Biochemist: The target is a four-helix bundle copper-binding protein from Chlamydiia: MHQMMECMSICAACAKKCMDEGQKKTAALCAECADVCALAIKSASCQSEFQHQIMDLCAQVCQRCADECSKMQADHCKECAEACRRCAESCSTTHSMS

The starting nanobody, numbered sequentially along its chain, is: EVQLLESGGGLVQAGDSLRLSCAASGRTDSILAIGWFRQAPGKEREFVAAITWRGGNTYYADSVKGRFTISRDNAKNTVYLQMNSLKPEDTAIYYCAAITLARRRKIPEPDNYDYWGQGTQVTVSS

Here is the predicted structure of the unmutated complex.
């Protein structure tokens, strides 16, 4: 939960900054990542029957966002990449040992 | 792509300790978790322990809980397996492996690990 909230906020800010700098593809990906994180937070909070599928998507989108932001030199992109990797890890690794 | 290199294996007596290392290189930013697996002659590969790369959450097989400790040094991109109170039953080739693909994953399932080291032999004599 905490990683998803952090990722949502950082990606939204990064999307705005990327748009202001003319980095349209990166901005769109960061904005989409923020939207998916928001959905994942809401789905978990209301115990949606789809929350696990949404978290699976969130992990994948966050990893994709982190991969693209890692290619950028701007500090906000580096911060976004780090937050997205923390979020992808959190959404991906389940405590499903019996 | 990630490369993993195990070290620290060897021949020891029952009751001894060993520390295994798993050094990661390449795209280590893509790592989500590191796991240790082992395979004894004539047996299937079995889960030993795992640690999440950033969060540091640890997972242990029941057979090693209380005796083995997994830890990480992210400054060195290295994961350690401290093996205490070793038994002859712990004799195996020990492999480290990495999960890098972000999907909901069962930590103990070897099919979820995308990259594997070459293995290091641990032999525990009676």
């Amino acid at each position: 939960m905490h990683q998803m909230m952090e990722c949502m906020s950082i990606c939204a800010a990064c999307a705005k900054k990327c748009m202001d700098e003319g980095q349209k593809k990166t901005a769109a990906l960061c904005a989409e990542c923020a939207d998916v994180c928001a959905l994942a937070i809401k789905s978990a909070s209301c115990q949606s029957e789809f929350q696990h599928q949404i978290m699976d998507l969130c992990a994948q989108v966050c990893q994709r966002c982190a991969d693209e932001c890692s290619k950028m030199q701007a500090d906000h992109c580096k911060e976004c990449a780090e937050a997205c990797r923390r979020c992808a890890e959190s959404c991906s690794t389940t405590h499903s040992m019996s | 792509e990630v490369q993993l290199l195990e070290s620290g294996g060897g021949l020891v007596q029952a009751g001894d300790s060993l520390r295994l290392s798993c050094a990661a290189s390449g795209r280590t930013d893509s790592i989500l978790a590191i796991g240790w697996f082992r395979q004894a002659p004539g047996k299937e590969r079995e889960f030993v322990a795992a640690i999440t790369w950033r969060g540091g959450n640890t997972y242990y097989a029941d057979s090693v809980k209380g005796r083995f400790t997994i830890s990480r040094d992210n400054a060195k991109n290295t994961v350690y397996l401290q093996m205490n109170s070793l038994k002859p039953e712990d004799t195996a080739i020990y492999y480290c492996a990495a999960i890098t693909l972000a999907r909901r994953r069962k930590i103990p399932e070897p099919d979820n690990y995308d990259y594997w080291g070459q293995g290091t032999q641990v032999t525990v004599s009676s």

Structural biologist: All structures and binding outcomes here are computer predictions, not measurements.

Biochemist: Does L101R, in CDR3, leave the binder's affinity intact?

Structural biologist: Predicted affinity actually increases. Both side chains only graze target Q63, so the direct contacts don't explain it, though binder R103 now rests against target D56. This variant becomes the baseline.

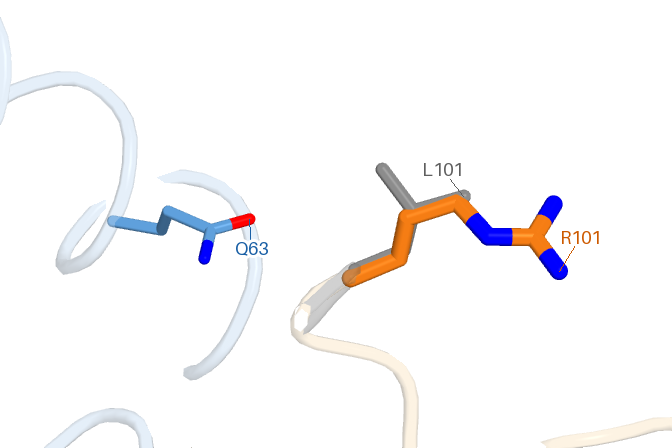
L101R beside target Q63, with the old side chain gray, the new one orange and target residues blue. Each close-up shows one of several predicted models, with close polar atoms joined by dashes; the description keeps to bonds found in a majority of the models.

Biochemist: Which way, if any, does G55L/I107L move binding?

Structural biologist: Upward, in the prediction. In CDR2, G55 offers only a backbone hydrogen bond to target E89. Leucine keeps that and nestles against target Q3, R86, E89 and S90, plausibly burying more surface. In CDR3, L107 retains the contact with target T93 but not T94. Credit can't be divided, and both mutations carry forward.

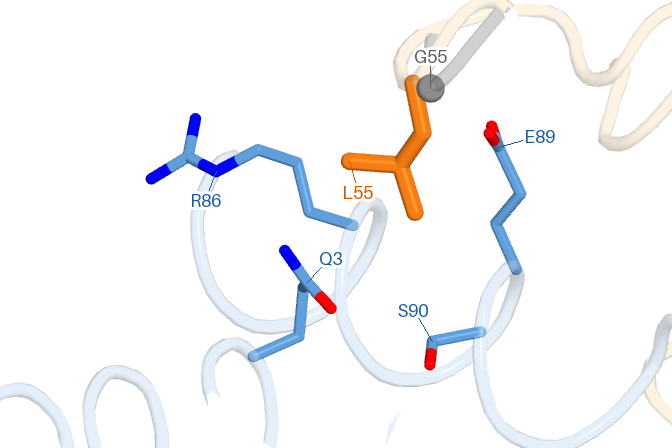
G55L with target Q3, R86, E89 and S90.

Biochemist: How does R54N/Y59G, both in CDR2, change binding?

Structural biologist: It sharply erodes predicted binding. R54 lies along target R85, R86 and E89, whereas the shorter asparagine reaches only E89. Glycine gives up most of the tyrosine's contact with target H95, and binder R103 loses its salt bridge to target D56. Either truncation could be responsible, and neither is kept.

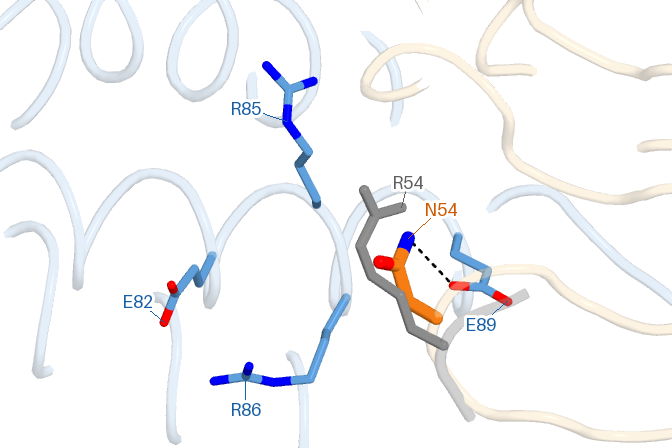
R54N with target E82, R85, R86 and E89.

Biochemist: Is the binder improved by L32S, in CDR1?

Structural biologist: It appears not; predicted binding is far worse. Leucine sits against target A88 and E89, and a small polar serine probably cannot cover that surface. The variant's placement is too uncertain to read contacts from. Leucine stays.

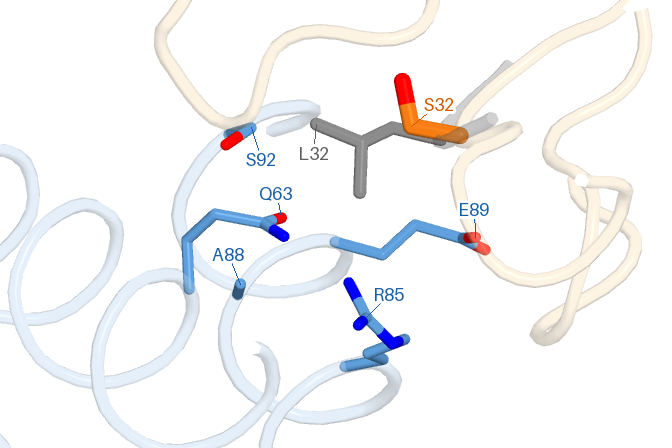
L32S with target R85, A88 and E89 among the residues drawn.

Biochemist: Does affinity survive D29R/Y59Q?

Structural biologist: No, computed affinity drops steeply. D29, in CDR1, forms a salt bridge with target R85; arginine still touches R85 but brings a like charge. Glutamine exchanges the tyrosine's contact with target H95 for glancing ones with S96 and M97. The charge reversal is a plausible cause, though not isolated. The baseline stands.

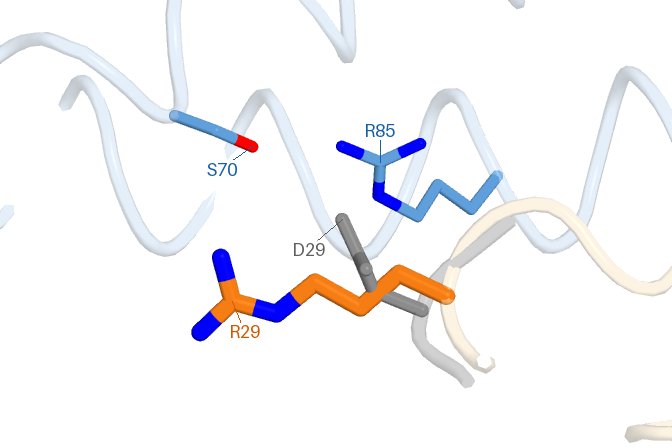
D29R with target S70 and R85.

Biochemist: In what direction does A33V, in CDR1, take binding?

Structural biologist: Upward, by prediction. Alanine and valine both just brush target T93. Elsewhere, binder Y59 gains contact with target M97 while binder L107 leaves T93. Valine may support the neighbouring loops better, but the contacts give no clear explanation. It joins the baseline.

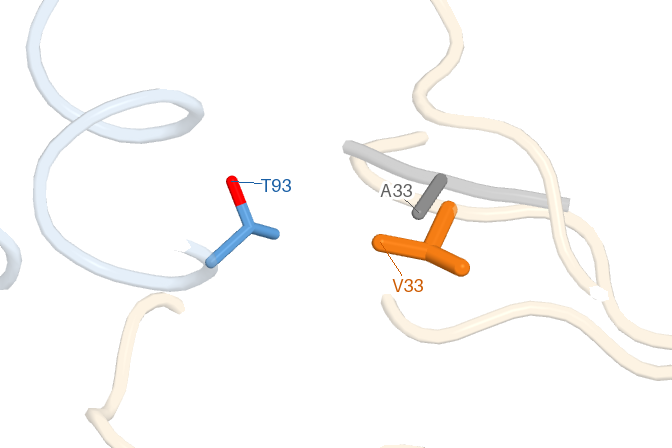
A33V beside target T93.

Biochemist: What does D111E, in CDR3, do to binding?

Structural biologist: It weakens modelled binding. Neither acid makes lasting contact with the target, yet binder F47 and Y59 both lose target M97, while binder L107 regains T93. The effect is presumably indirect, perhaps through loop shape. Aspartate remains.

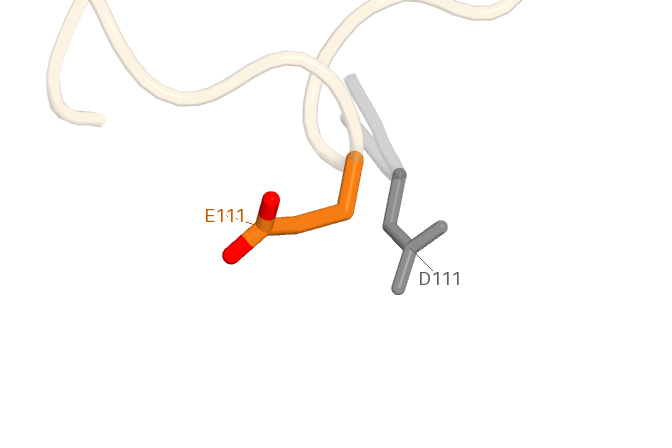
D111E, with no target residue near enough to draw.

Biochemist: Does R103K, also in CDR3, make a better binder?

Structural biologist: Apparently not; expected binding worsens. Arginine lies against target D56 and Q60 and forms a salt bridge with D56. Lysine keeps only the backbone hydrogen bond to target S92. Charge alone seems insufficient without arginine's reach and broad guanidinium group, so R103 stays.

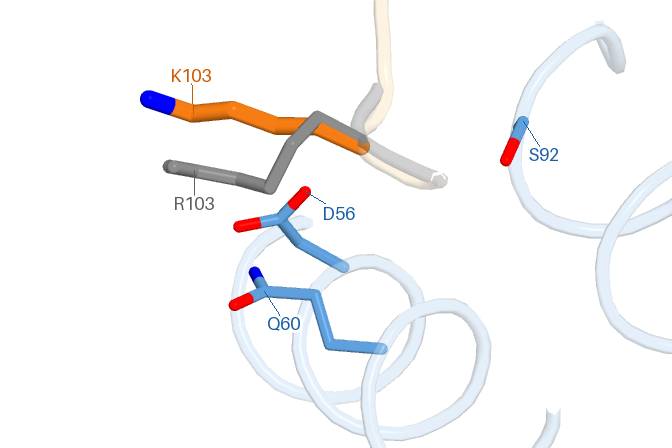
R103K with target D56, Q60 and S92.

Biochemist: Does V33R/R104G leave affinity intact?

Structural biologist: No, predicted affinity falls a long way. R33 adds hydrogen bonds to target S92. But R104, in CDR3, contacts target H52, M55 and D56 and hydrogen-bonds to H52 and the backbone of C91 and T94, and glycine forfeits nearly all of that. Binder R103 also loses its salt bridge. Those losses may outweigh the new bonds, or R33 may itself be harmful. Both are discarded.

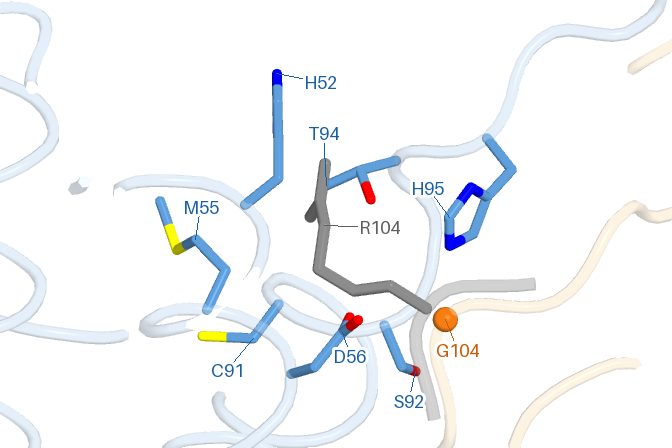
R104G with target H52, M55, D56, C91 and T94 among the residues drawn.

Biochemist: Where does D29E/L107T move binding?

Structural biologist: Far downward, in the model. Glutamate still touches target R85 but loses the salt bridge, suggesting that length matters as well as charge. Threonine sits against target T93, giving up the leucine's contact and backbone hydrogen bond with S96. The two effects can't be separated, and the baseline is unchanged.

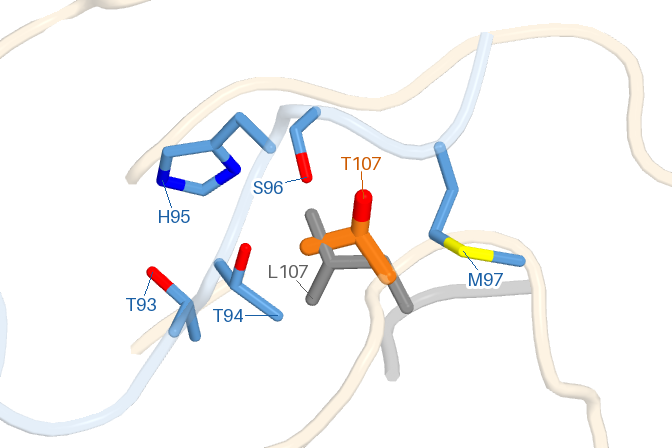
L107T with target residues T93 through M97.

Biochemist: How does L32S change binding now that the baseline carries V33?

Structural biologist: It again erodes predicted binding severely. Serine hardly reaches target E89, where leucine makes solid contact. Binder R54 loses a salt bridge to E89, and binder T100 and A102 lose contacts with target Q63 and A59. Leucine may help seat several loops at once, and it is retained.

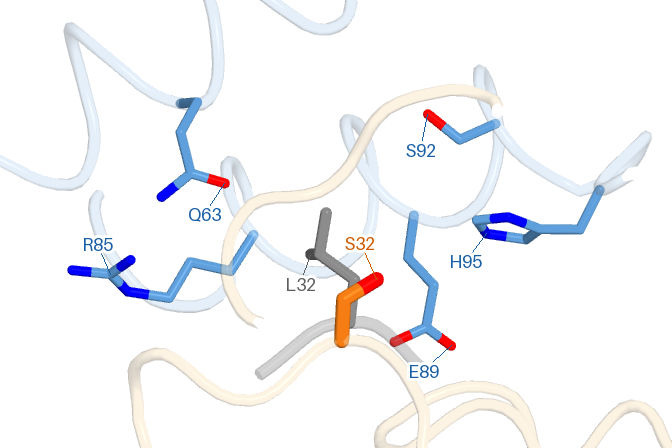
L32S with target Q63, R85, E89, S92 and H95.

Biochemist: Is the binder improved by R104N?

Structural biologist: It seems not; computed binding declines. Asparagine holds on to target M55, D56 and C91 but loses H52 and T94, probably for lack of length. Binder R103 also gives up its salt bridge to D56, though it gains a hydrogen bond to target Q60. R104 stays.

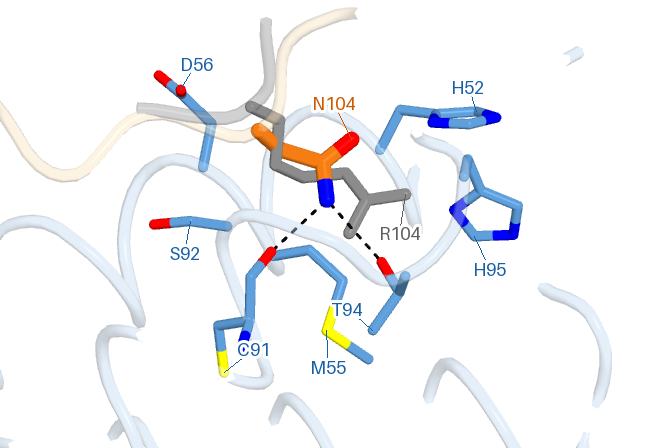
R104N with target H52, M55, D56, C91 and T94 among the residues drawn.

Biochemist: Does affinity hold up under L55G/R103P?

Structural biologist: No, predicted affinity drops heavily. Glycine surrenders the leucine's side-chain contacts with target Q3, E89 and S90. Proline rests against target S92 but loses the hydrogen bond there, along with the contacts to D56 and Q60. Two separate patches suffer together, so neither takes sole blame. Both mutations are dropped.

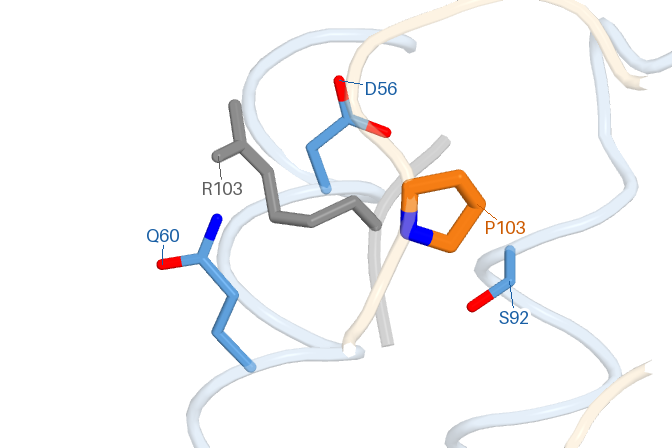
R103P with target D56, Q60 and S92.

Biochemist: Which way does V33G shift binding?

Structural biologist: Downward, as modelled. The light touch on target T93 disappears, and binder R54 and Y59 lose close contact with target E89 and M97, respectively. Since both alanine and glycine trail valine, moderate bulk here may steady the loops. Valine remains.

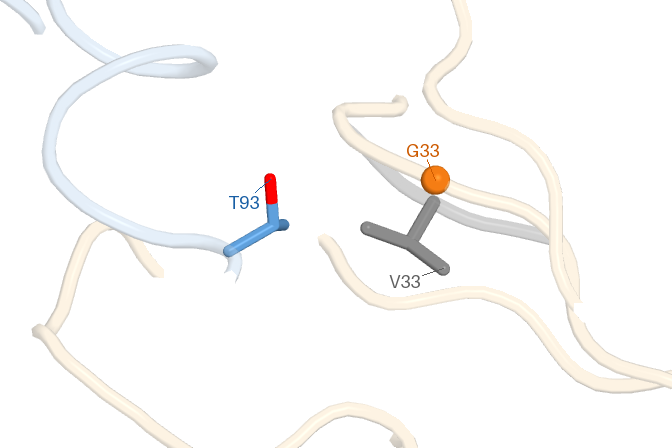
V33G beside target T93.

Biochemist: What is the effect of R104P?

Structural biologist: It reduces expected binding. Proline still touches target M55 and D56 but makes none of the arginine's hydrogen bonds, having neither a polar side chain nor a backbone NH. Binder R103 also slips off target D56 and Q60, suggesting that the adjacent arginines work together. The baseline holds.

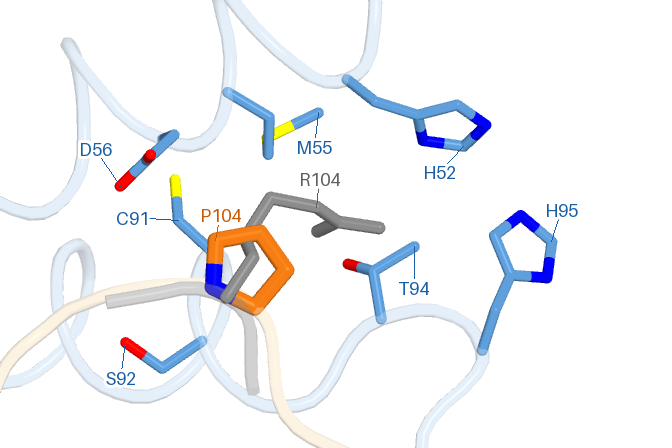
R104P with target H52, M55, D56, C91 and T94 among the residues drawn.

Biochemist: Does T52R, in CDR2, improve the binder?

Structural biologist: It appears not; predicted binding worsens. Threonine fits against target E89 and T93 and hydrogen-bonds to E89. Arginine bonds to target S90 and T93 instead, forming no salt bridge with E89, and binder Y59 loses target M97. A compact side chain probably suits this spot better, so threonine is kept.

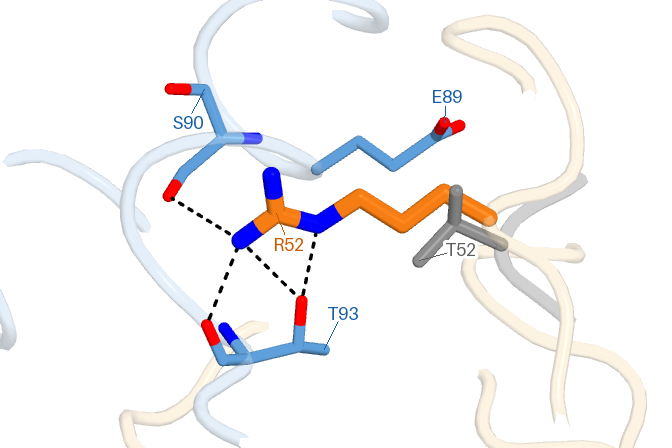
T52R with target E89, S90 and T93.

Biochemist: Does Y59L/N112H leave affinity intact?

Structural biologist: Predicted affinity actually rises. Leucine only skims target S96 and M97, where tyrosine lies against M97, and position 112, in CDR3, has no stable target contact either way. Binder N57, R104 and L107 gain contact with target M97, H95 and T93, respectively, while binder F47, T52 and R103 lose interactions. That reshuffling doesn't clearly explain the gain or single out either mutation. Both enter the baseline.

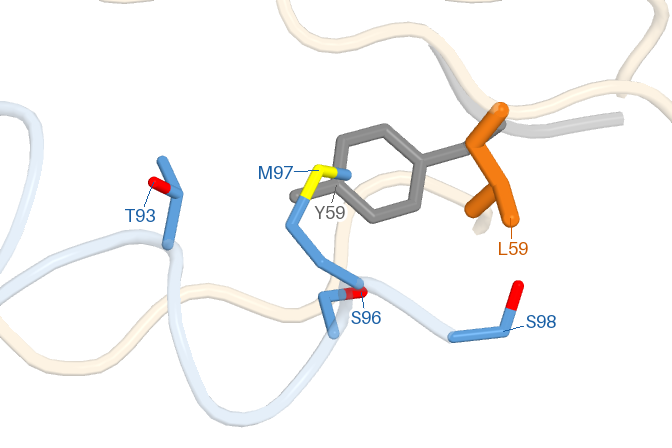
Y59L with target T93, S96, M97 and S98.

Biochemist: In what direction, if any, does T100I, in CDR3, move binding?

Structural biologist: None; predicted binding stays about level. Both residues hydrogen-bond to target Q63 through their backbone, which may explain the tolerance. Binder D29 loses some contact with target R85, at no evident cost. The baseline keeps threonine.

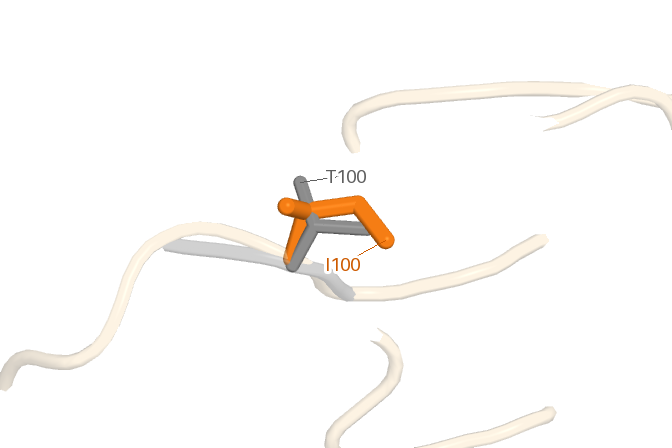
T100I, with no target residue close enough to draw.

Biochemist: Which design is best overall?

Structural biologist: The one carrying A33V/G55L/Y59L/L101R/I107L/N112H. It is predicted to bind far better than the start, with a confidently modelled interface: EVQLLESGGGLVQAGDSLRLSCAASGRTDSILVIGWFRQAPGKEREFVAAITWRLGNTLYADSVKGRFTISRDNAKNTVYLQMNSLKPEDTAIYYCAAITRARRRKLPEPDHYDYWGQGTQVTVSS

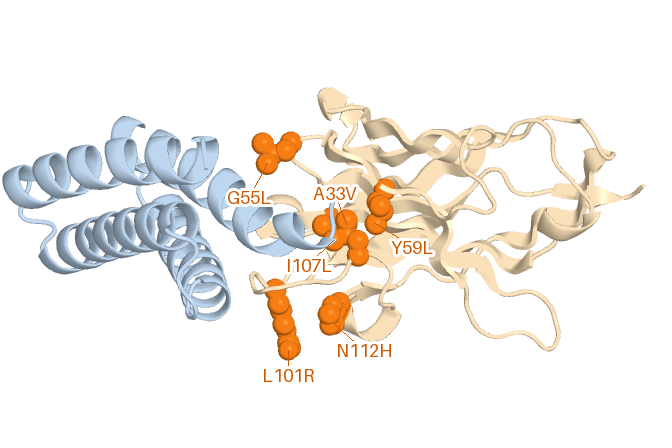
The final complex, with the target pale blue, the binder pale orange and side chains that differ from the start as orange spheres.

Biochemist: So what does this target want from a binder?

Structural biologist: The predictions favor close coverage of the helix around target E89, with leucine at binder position 32 and a compact threonine at 52. Binder R54 and L55 extend that coverage, and D29 pairs with target R85, though these three are only changed alongside other mutations. In CDR3, they favor arginines at 103 and 104, reaching toward target H52, D56 and Q60, with L107 lying along target T93 to M97.

Away from the main contacts, the predictions favor V33, R101 and D111, plus L59 and H112 as a pair, while position 100 accepts threonine or isoleucine. They argue against shrinking the leucine at 32 or the two CDR3 arginines, placing arginine at 52, and assuming that a swap is harmless because it preserves charge.